# Side-chain chemistry of a nanobody against a MarR-type protein

The site on this HTH marR-type domain-containing protein poses a mixed chemical problem. Its helices place hydrophobic patches among acidic side chains and arginines, so a binder has to cover nonpolar surface while finding partners for the charges it takes out of water. The binder here is a 118-residue nanobody, examined as a ranked series of variants. All structures and outcomes below are predictions from computation, and none has been tested at the bench.

Target sequence: MEGPGNGAGRMWLIQQRIDSEIGDSGLTRLSWMAAAHVEDSPGLTIGDLAGRLEVGRATAGQLVDRMVQGGWVERWASPDDRRAQIVTATPKARAMLEELAPRQSALEDEILQDLSADERRILLALLERIRARLGR

Starting nanobody: EVQLVESGGGVVQPGGSLRLSCAASGFTLKYYYMAWYRQAAGIERELIASIASNGGTYYVDSVKGRFTISRDNSENTMYLQMNSLRAEDTGLYYCARYRPLFGGYAYWGQGTLVTVSS

Here is the predicted structure of the unmutated complex.
């Protein structure tokens, strides 16, 4: 059962498990990521959010509209630039993020269980270097 | 809102001890990887210790055996017990939160200053 493509298949399975845990929240992966970014960065503009999600501004605006309709976020005029809009997480979004944390923690422990603390540290450092190269 | 507030820094003689605290609010600390970083003058921040969500700990060689990272889940607080302090331990100490697989966020507090001098 193991061949040259099994490593790639294992990574795909990991991604599927991650997406499944997020999907149980009632949010798409993109919506969940948006909620997390907004909660961690108060005062985030829709333009900034688009950059963090690596989507176009129109896409981010449409996403925010859907999330407002769902009661996950609110939109306000920016106090620093009245032409910009900022996005804030609602209590519903904050509760959902906190509710998911134990399950996400358990999944991370399961996925990483065969790696030592040193190996986990090295893996995260290497992935950060690769991500920094790609964000240029 | 997510906040991390470091405290417990101060001036201490070589060989002395300090205990740093990182009080977390806005999230449940035990479900995240938590870490201590330090920044000496003219040097970039360096990781010195971490505690995974499952309780596993990591230390860089320079502090291993002298520093102990721990957490108190009832207080939502992480600690760094620093023993046998040396002049090279002087610096600004920050706590951080991150998730390795779900976004990889890193969040820094304001830092607490540790000065080891005679």
């Amino acid at each position: 059962m193991e061949g040259p493509g099994n490593g790639a298949g294992r990574m795909w399975l990991i991604q599927q498990r991650i997406d499944s845990e997020i999907g149980d929240s009632g949010l798409t992966r993109l919506s969940w990521m948006a909620a997390a970014h907004v909660e961690d960065s108060p005062g985030l503009t829709i333009g900034d959010l688009a950059g963090r999600l690596e989507v176009g501004r129109a896409t981010a605006g449409q996403l925010v509209d859907r999330m407002v309709q769902g009661g996950w976020v609110e939109r306000w005029a920016s106090p620093d630039d009245r032409r910009a809009q900022i996005v804030t997480a609602t209590p519903k979004a904050r509760a959902m993020l906190e509710e998911l944390a134990p399950r996400q923690s358990a999944l991370e422990d399961e996925i990483l269980q065969d790696l030592s603390a040193d190996e986990r540290r090295i893996l995260l450092a290497l992935l950060e270097r690769i991500r920094a190269r790609l964000g240029r | 809102e997510v906040q991390l507030v470091e405290s417990g820094g101060g001036v201490v003689q070589p060989g002395g001890s300090l205990r740093l605290s990182c009080a977390a609010s806005g999230f449940t600390l035990k479900y995240y990887y938590m870490a201590w970083y330090r920044q000496a003058a003219g040097i970039e921040r360096e990781l010195i210790a971490s505690i995974a969500s499952n309780g596993g700990t990591y230390y860089v060689d320079s502090v291993k055996g002298r520093f102990t990272i721990s957490r108190d889940n009832s207080e939502n607080t992480m600690y760094l017990q620093m023993n046998s302090l040396r002049a090279e331990d002087t610096g600004l100490y920050y706590c951080a939160r991150y998730r390795p697989l779900f976004g990889g966020y890193a969040y820094w507090g304001q830092g607490t200053l540790v000065t080891v001098s005679s």

Numbering runs sequentially along each chain, without an antibody scheme. Each step mutates the template, meaning the best nanobody so far, and its mutations are carried forward only if the variant ranks higher.

## 1. R99->P, Y105->F, A106->G

In simulations of the complex, the variant with R99->P, Y105->F and A106->G is predicted to bind less favorably than the template. In the template's CDR3, R99 forms a salt bridge with target E108, Y105 rests against target A36 and H37, and A106 has no lasting contact. The variant cannot be placed reliably, so its contacts are unknown. Proline removes a charge and restricts the backbone while glycine loosens it, which may unsettle the loop.

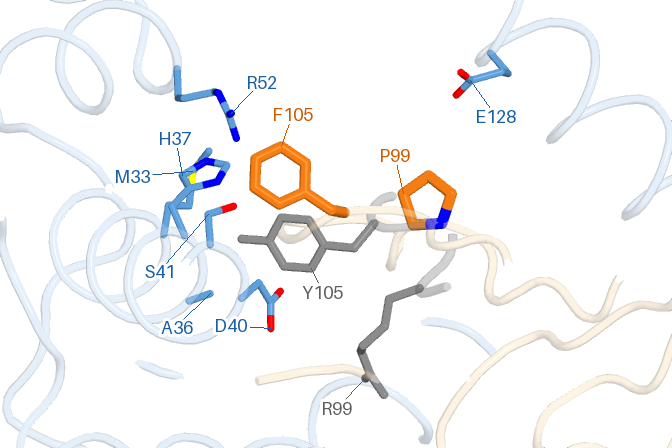
Y105->F and R99->P near target A36, H37 and D40, with old side chains gray, new ones orange and target residues blue. Each close-up shows one of several predicted models, with close polar atoms joined by dashes; the text counts only contacts that most of the models share.

## 2. R99->Q, F102->N

The variant with R99->Q and F102->N is predicted to roughly preserve affinity. Binder F102 starts among target I18, I22, W32 and L107. In a shifted pose, its replacement N102 hydrogen-bonds to target H37 and the M33 backbone, while binder Q99 trades the salt bridge to target E108 for a hydrogen bond to D40. New polar contacts may offset the lost hydrophobic burial. The template stays.

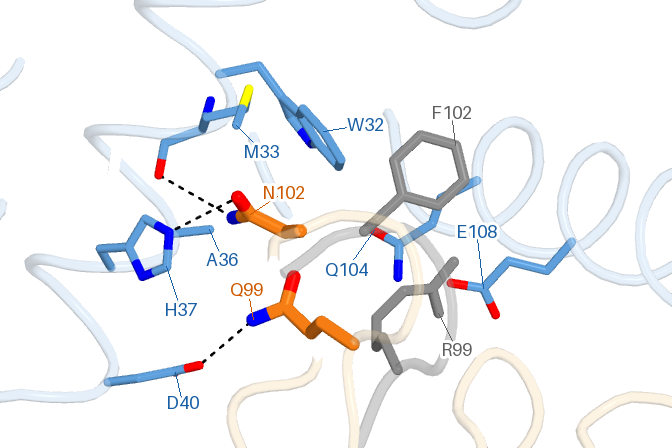
F102->N and R99->Q with target M33, H37, D40 and E108.

## 3. T57->L, L101->K, F102->K

As for T57->L, L101->K and F102->K, the nanobody is predicted to bind far worse. Binder T57 only grazes target A117, but L101 lies against target E108 and I111, and F102 fills a largely nonpolar patch. No dependable pose emerges. Burying two lysines at the CDR3 tip is a plausible cost, even with an acidic residue nearby.

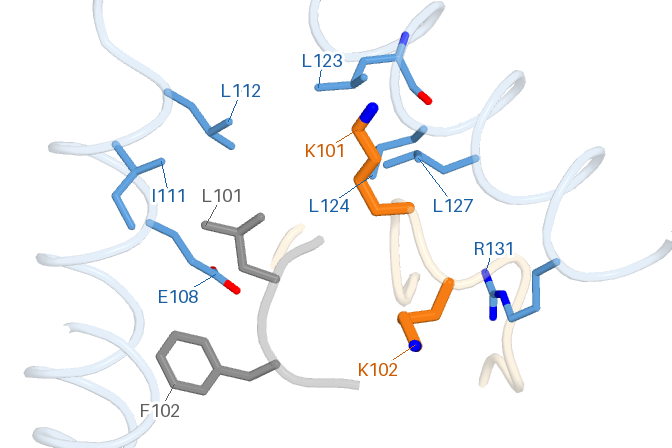
L101->K and F102->K laid onto the template's pose, with target E108, I111, L112 and L124.

## 4. Y33->K, N54->K, F102->M

The computed outcome of Y33->K, N54->K and F102->M is a loss of binding. Binder Y33 hydrogen-bonds to target R120, and binder N54 sits at the edge of target D109 and R120. The variant's placement is uncertain. The lysines could be repelled by that arginine, and methionine may pack less well than a flat ring.

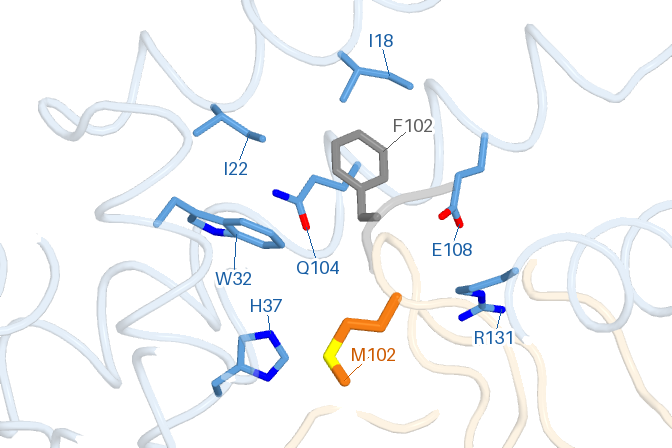
F102->M superposed on the template's pose, with target I18, I22 and W32.

## 5. F27->H, Y31->V, Y33->E

Swap in F27->H, Y31->V and Y33->E, and the nanobody is expected to be a much weaker binder. In the template's CDR1, F27 scarcely reaches target E98, whereas Y31 covers target A101, P102 and S105. With no trustworthy pose, the cause is conjectural: valine may be too short to cover that helix face, and glutamate at binder position 33 adds negative charge near an acidic stretch of the target.

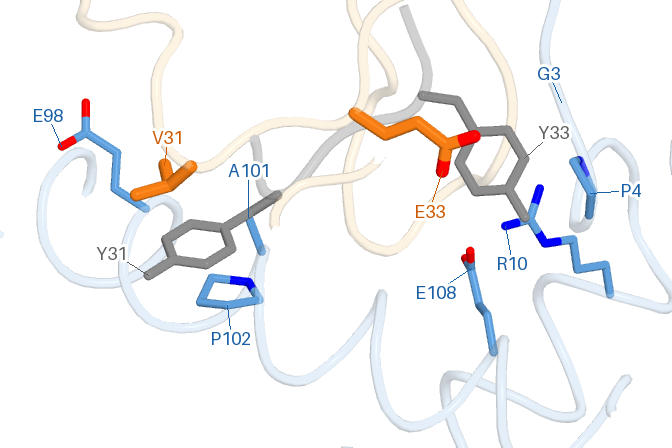
Y31->V and Y33->E with target E98, A101, P102 and E108.

## 6. S50->Y, Y105->L

In this model, S50->Y with Y105->L is predicted to leave the nanobody far better at binding. Binder S50, in CDR2, has no stable contact, but Y50 hydrogen-bonds to the backbone of target A117 and lies against R121. Binder residue 105 moves from target A36 and H37 to E128.

The pose shifts too. Binder R97 gains a salt bridge with target E39, while binder F102 leaves target I18, I22 and L107. Tyrosine's longer reach is an attractive explanation, although the two mutations are not separated here. Both enter the template.

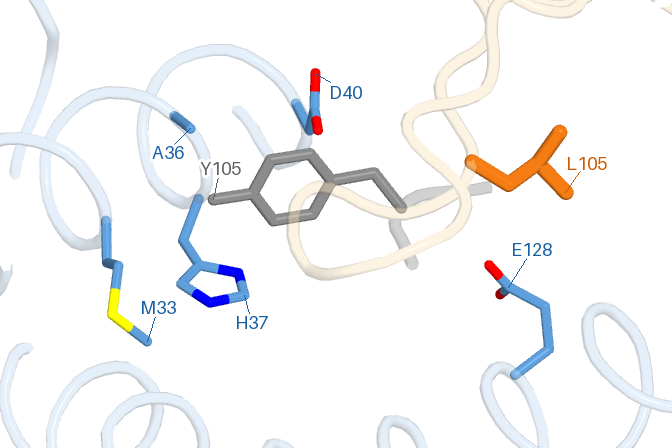
Y105->L with target A36, H37 and E128.

## 7. Y31->F, Y58->N, L105->Y

In simulations, the variant with Y31->F, Y58->N and L105->Y is predicted to bind more favorably than the template. Binder F31 keeps the contacts with target A101, P102 and S105, suggesting that the hydroxyl is dispensable. Binder N58 retains a hydrogen bond to target R121 and adds one to D118, as suits an amide that both accepts and donates. The restored binder Y105 leaves target E128 for H37, R52 and R131. All three mutations are carried forward, with their individual shares unknown.

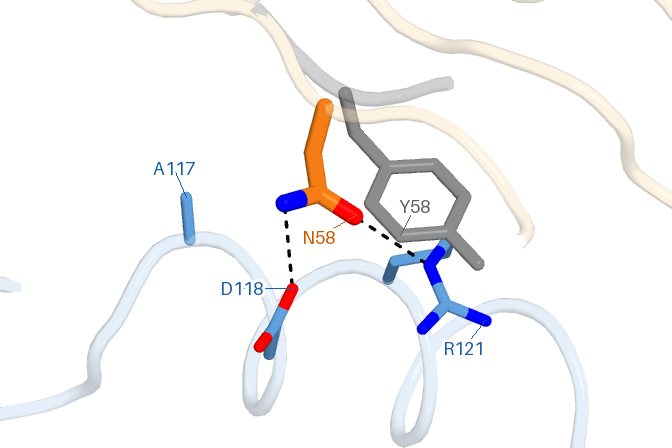
Y58->N with target A117, D118 and R121.

## 8. F102->Y, Y105->F

The pair F102->Y and Y105->F is predicted to lower affinity. Binder residue 102 stays on target W32 but exchanges M33 and A36 for I18 and a backbone hydrogen bond to H37. Binder F105 keeps target R52 and R131, adds R136 and loses H37. Backbone hydrogen bonds from binder L101 to target E108 and from binder G103 to target R131 disappear, so moving a hydroxyl between the rings may disturb how CDR3 sits.

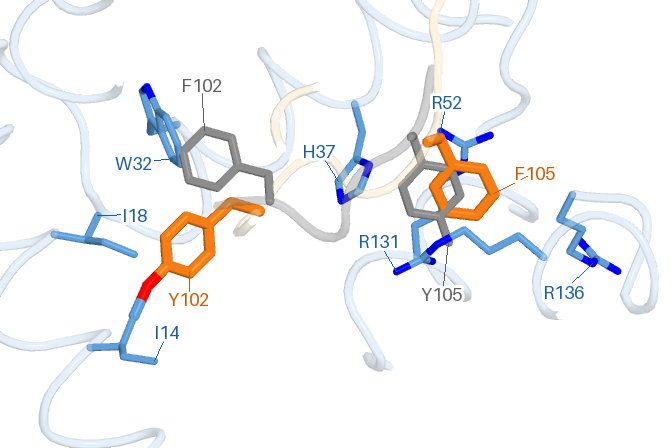
F102->Y and Y105->F with target I18, W32, H37, R52 and R131.

## 9. Y50->S, N58->Y, R99->W

As for Y50->S, N58->Y and R99->W, modelled binding ends up far worse. Binder S50 gives up the tyrosine's hold on target A117, R120 and R121, and binder Y58 lacks the hydrogen bonds to target D118 and R121. Binder W99 lies against target A36, L97, L100, A101 and Q104, but cannot reproduce arginine's salt bridges with E39 and D40. The pose shifts, and the added nonpolar contact apparently fails to repay these losses.

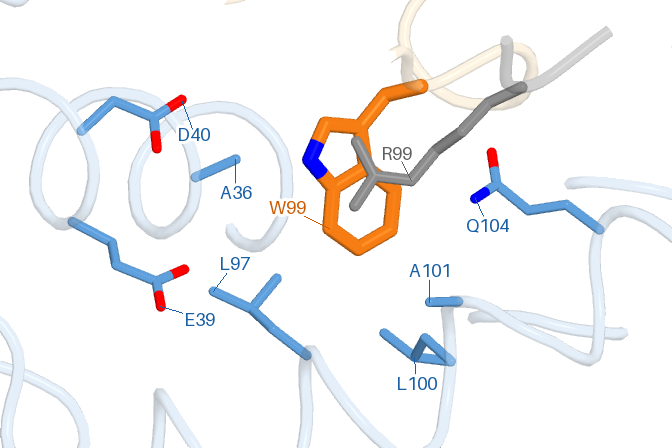
R99->W with target A36, E39, D40, L97 and Q104.

## 10. N58->Y, G104->R

The predicted outcome of N58->Y and G104->R is a large loss of binding. Binder Y58 merely brushes target A117, forfeiting the asparagine's hydrogen bonds. Binder G104 bonds through its backbone to target R131, whereas R104 only skims target R136. The nanobody moves, and its Y50 loses the bond to target A117. Either bulkier side chain might dislodge it, and the new charge is probably unwelcome beside target arginines.

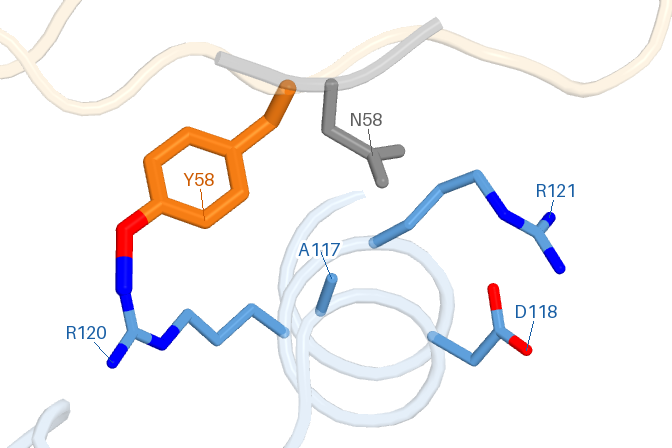
N58->Y with target A117, D118, R120 and R121.

## 11. S53->F, R97->S, Y98->F

Swap in S53->F, R97->S and Y98->F, and the prediction is a far weaker binder. Binder F53 still touches target S105 and D109 but cannot make serine's hydrogen bonds to them. Binder S97 loses the salt bridges with target E39 and D40, while binder F98 sits on target L124 as the tyrosine does. The missing polar interactions are the likeliest cause.

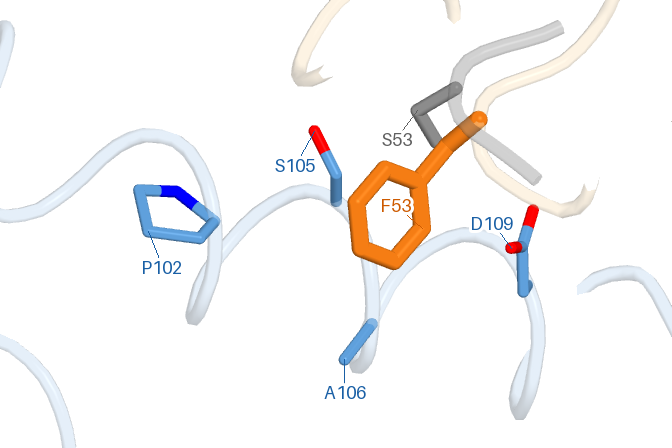
S53->F with target P102, S105, A106 and D109.

## 12. Y50->S, R99->W

In this model, Y50->S with R99->W appears to leave the nanobody far worse at binding. The variant has no reliable pose, but it lacks both the tyrosine that reaches target A117 and an arginine that pairs with target E39 and D40. Comparison with step 9 suggests that keeping binder N58 is not enough to rescue this pair.

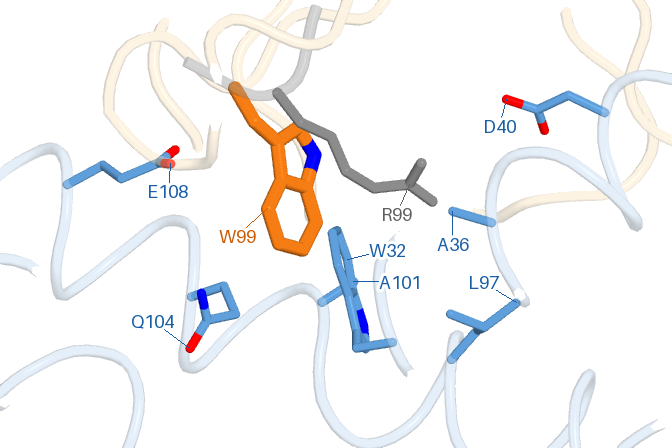
R99->W with target A36, D40, L97 and Q104.

## 13. Y33->H, Y50->G

From the simulations, the variant with Y33->H and Y50->G is expected to bind far less favorably than the template. Binder H33 hydrogen-bonds to target E108 in place of tyrosine's contacts with L112 and R120, and binder G50 has no side chain to reach the target. The unmutated binder N58 also loses its hydrogen bonds to target D118 and R121, which hints that these contacts support one another.

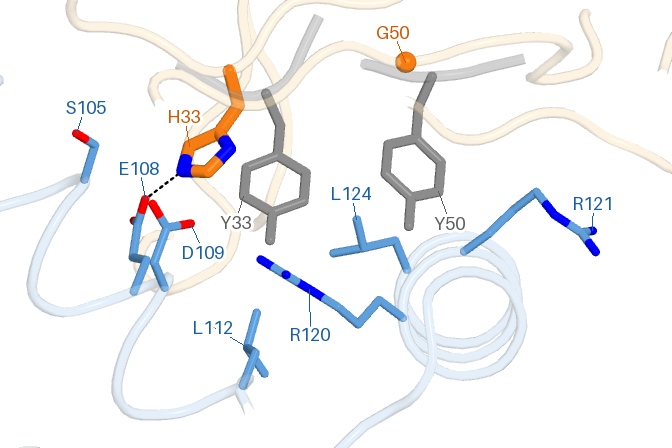
Y33->H and Y50->G with target E108, L112, R120 and R121.

## 14. F31->L, Y105->F

The variant with F31->L and Y105->F is predicted to have much lower affinity. Binder L31 keeps target A101 and P102 but loses S105, and binder F105 again loses target H37. Elsewhere, binder R99 drops its hydrogen bond to the backbone of target A36. Leucine may cover the helix less well than a ring, but these modest changes do not fully explain so large a decline.

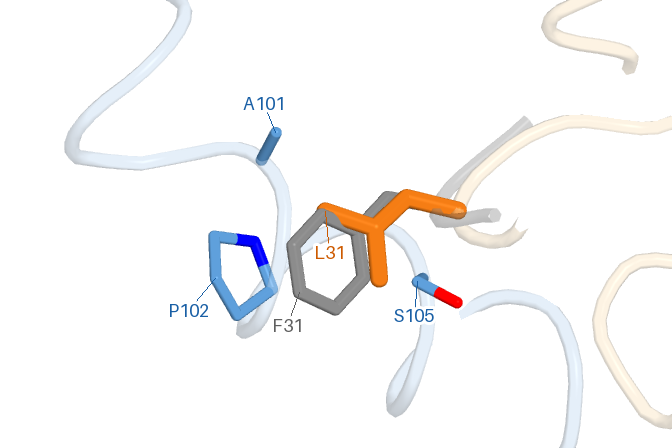
F31->L with target A101, P102 and S105.

## 15. Y105->F, A106->Y

As for Y105->F and A106->Y, computed binding ends up far worse. Binder A106 hardly meets target D40, whereas Y106 hydrogen-bonds to the backbone of target L124 and contacts L127, E128 and R131. However, binder F105 moves from target H37, R52 and R131 to A36 and D40, and binder R97 loses its salt bridge with target E39. Accommodating the extra ring may cost CDR3 better interactions than it gains.

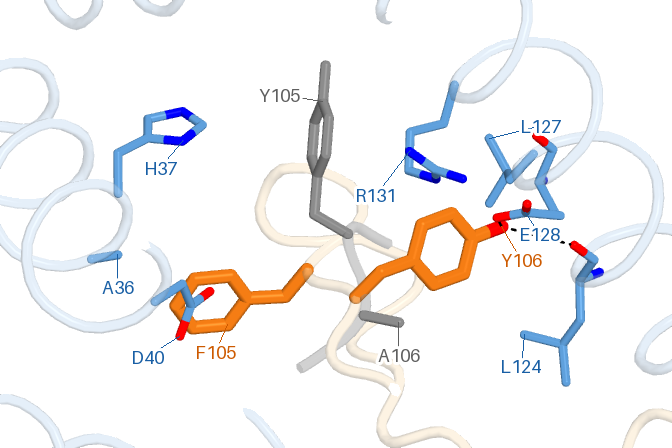
Y105->F and A106->Y with target A36, D40, L124, E128 and R131.

## The best design and what the target favors

The best design comes from step 7. It differs from the start by Y31->F, S50->Y and Y58->N, is predicted to bind far better, and has a confidently modelled interface.

Final nanobody: EVQLVESGGGVVQPGGSLRLSCAASGFTLKFYYMAWYRQAAGIERELIAYIASNGGTNYVDSVKGRFTISRDNSENTMYLQMNSLRAEDTGLYYCARYRPLFGGYAYWGQGTLVTVSS

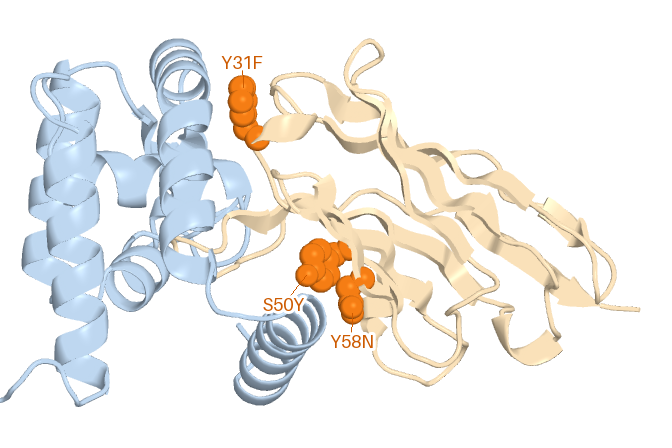
The final complex, with the target pale blue, the nanobody pale orange and side chains that differ from the start as orange spheres.

Because every step combines mutations, preferences at single positions are inferences. Facing target A117 to R121, the predictions favor hydrogen-bonding tyrosines at binder positions 33 and 50 and a compact amide at 58. Along target A101 to D109, they favor an aromatic ring at binder position 31 and a small hydroxyl side chain at 53.

In the binder's CDR3, the favored arrangement pairs R97 and R99 with target E39 and D40, keeps L101 and F102 on nonpolar surface, and sets G104 and Y105 beside target R131. Neutral amides at binder positions 99 and 102 are tolerated together in the starting design, without gain. The predictions disfavor combinations that shrink binder residue 50, put lysines at the CDR3 tip, trade salt bridges or hydrogen bonds for bulk, or turn binder Y105 into phenylalanine.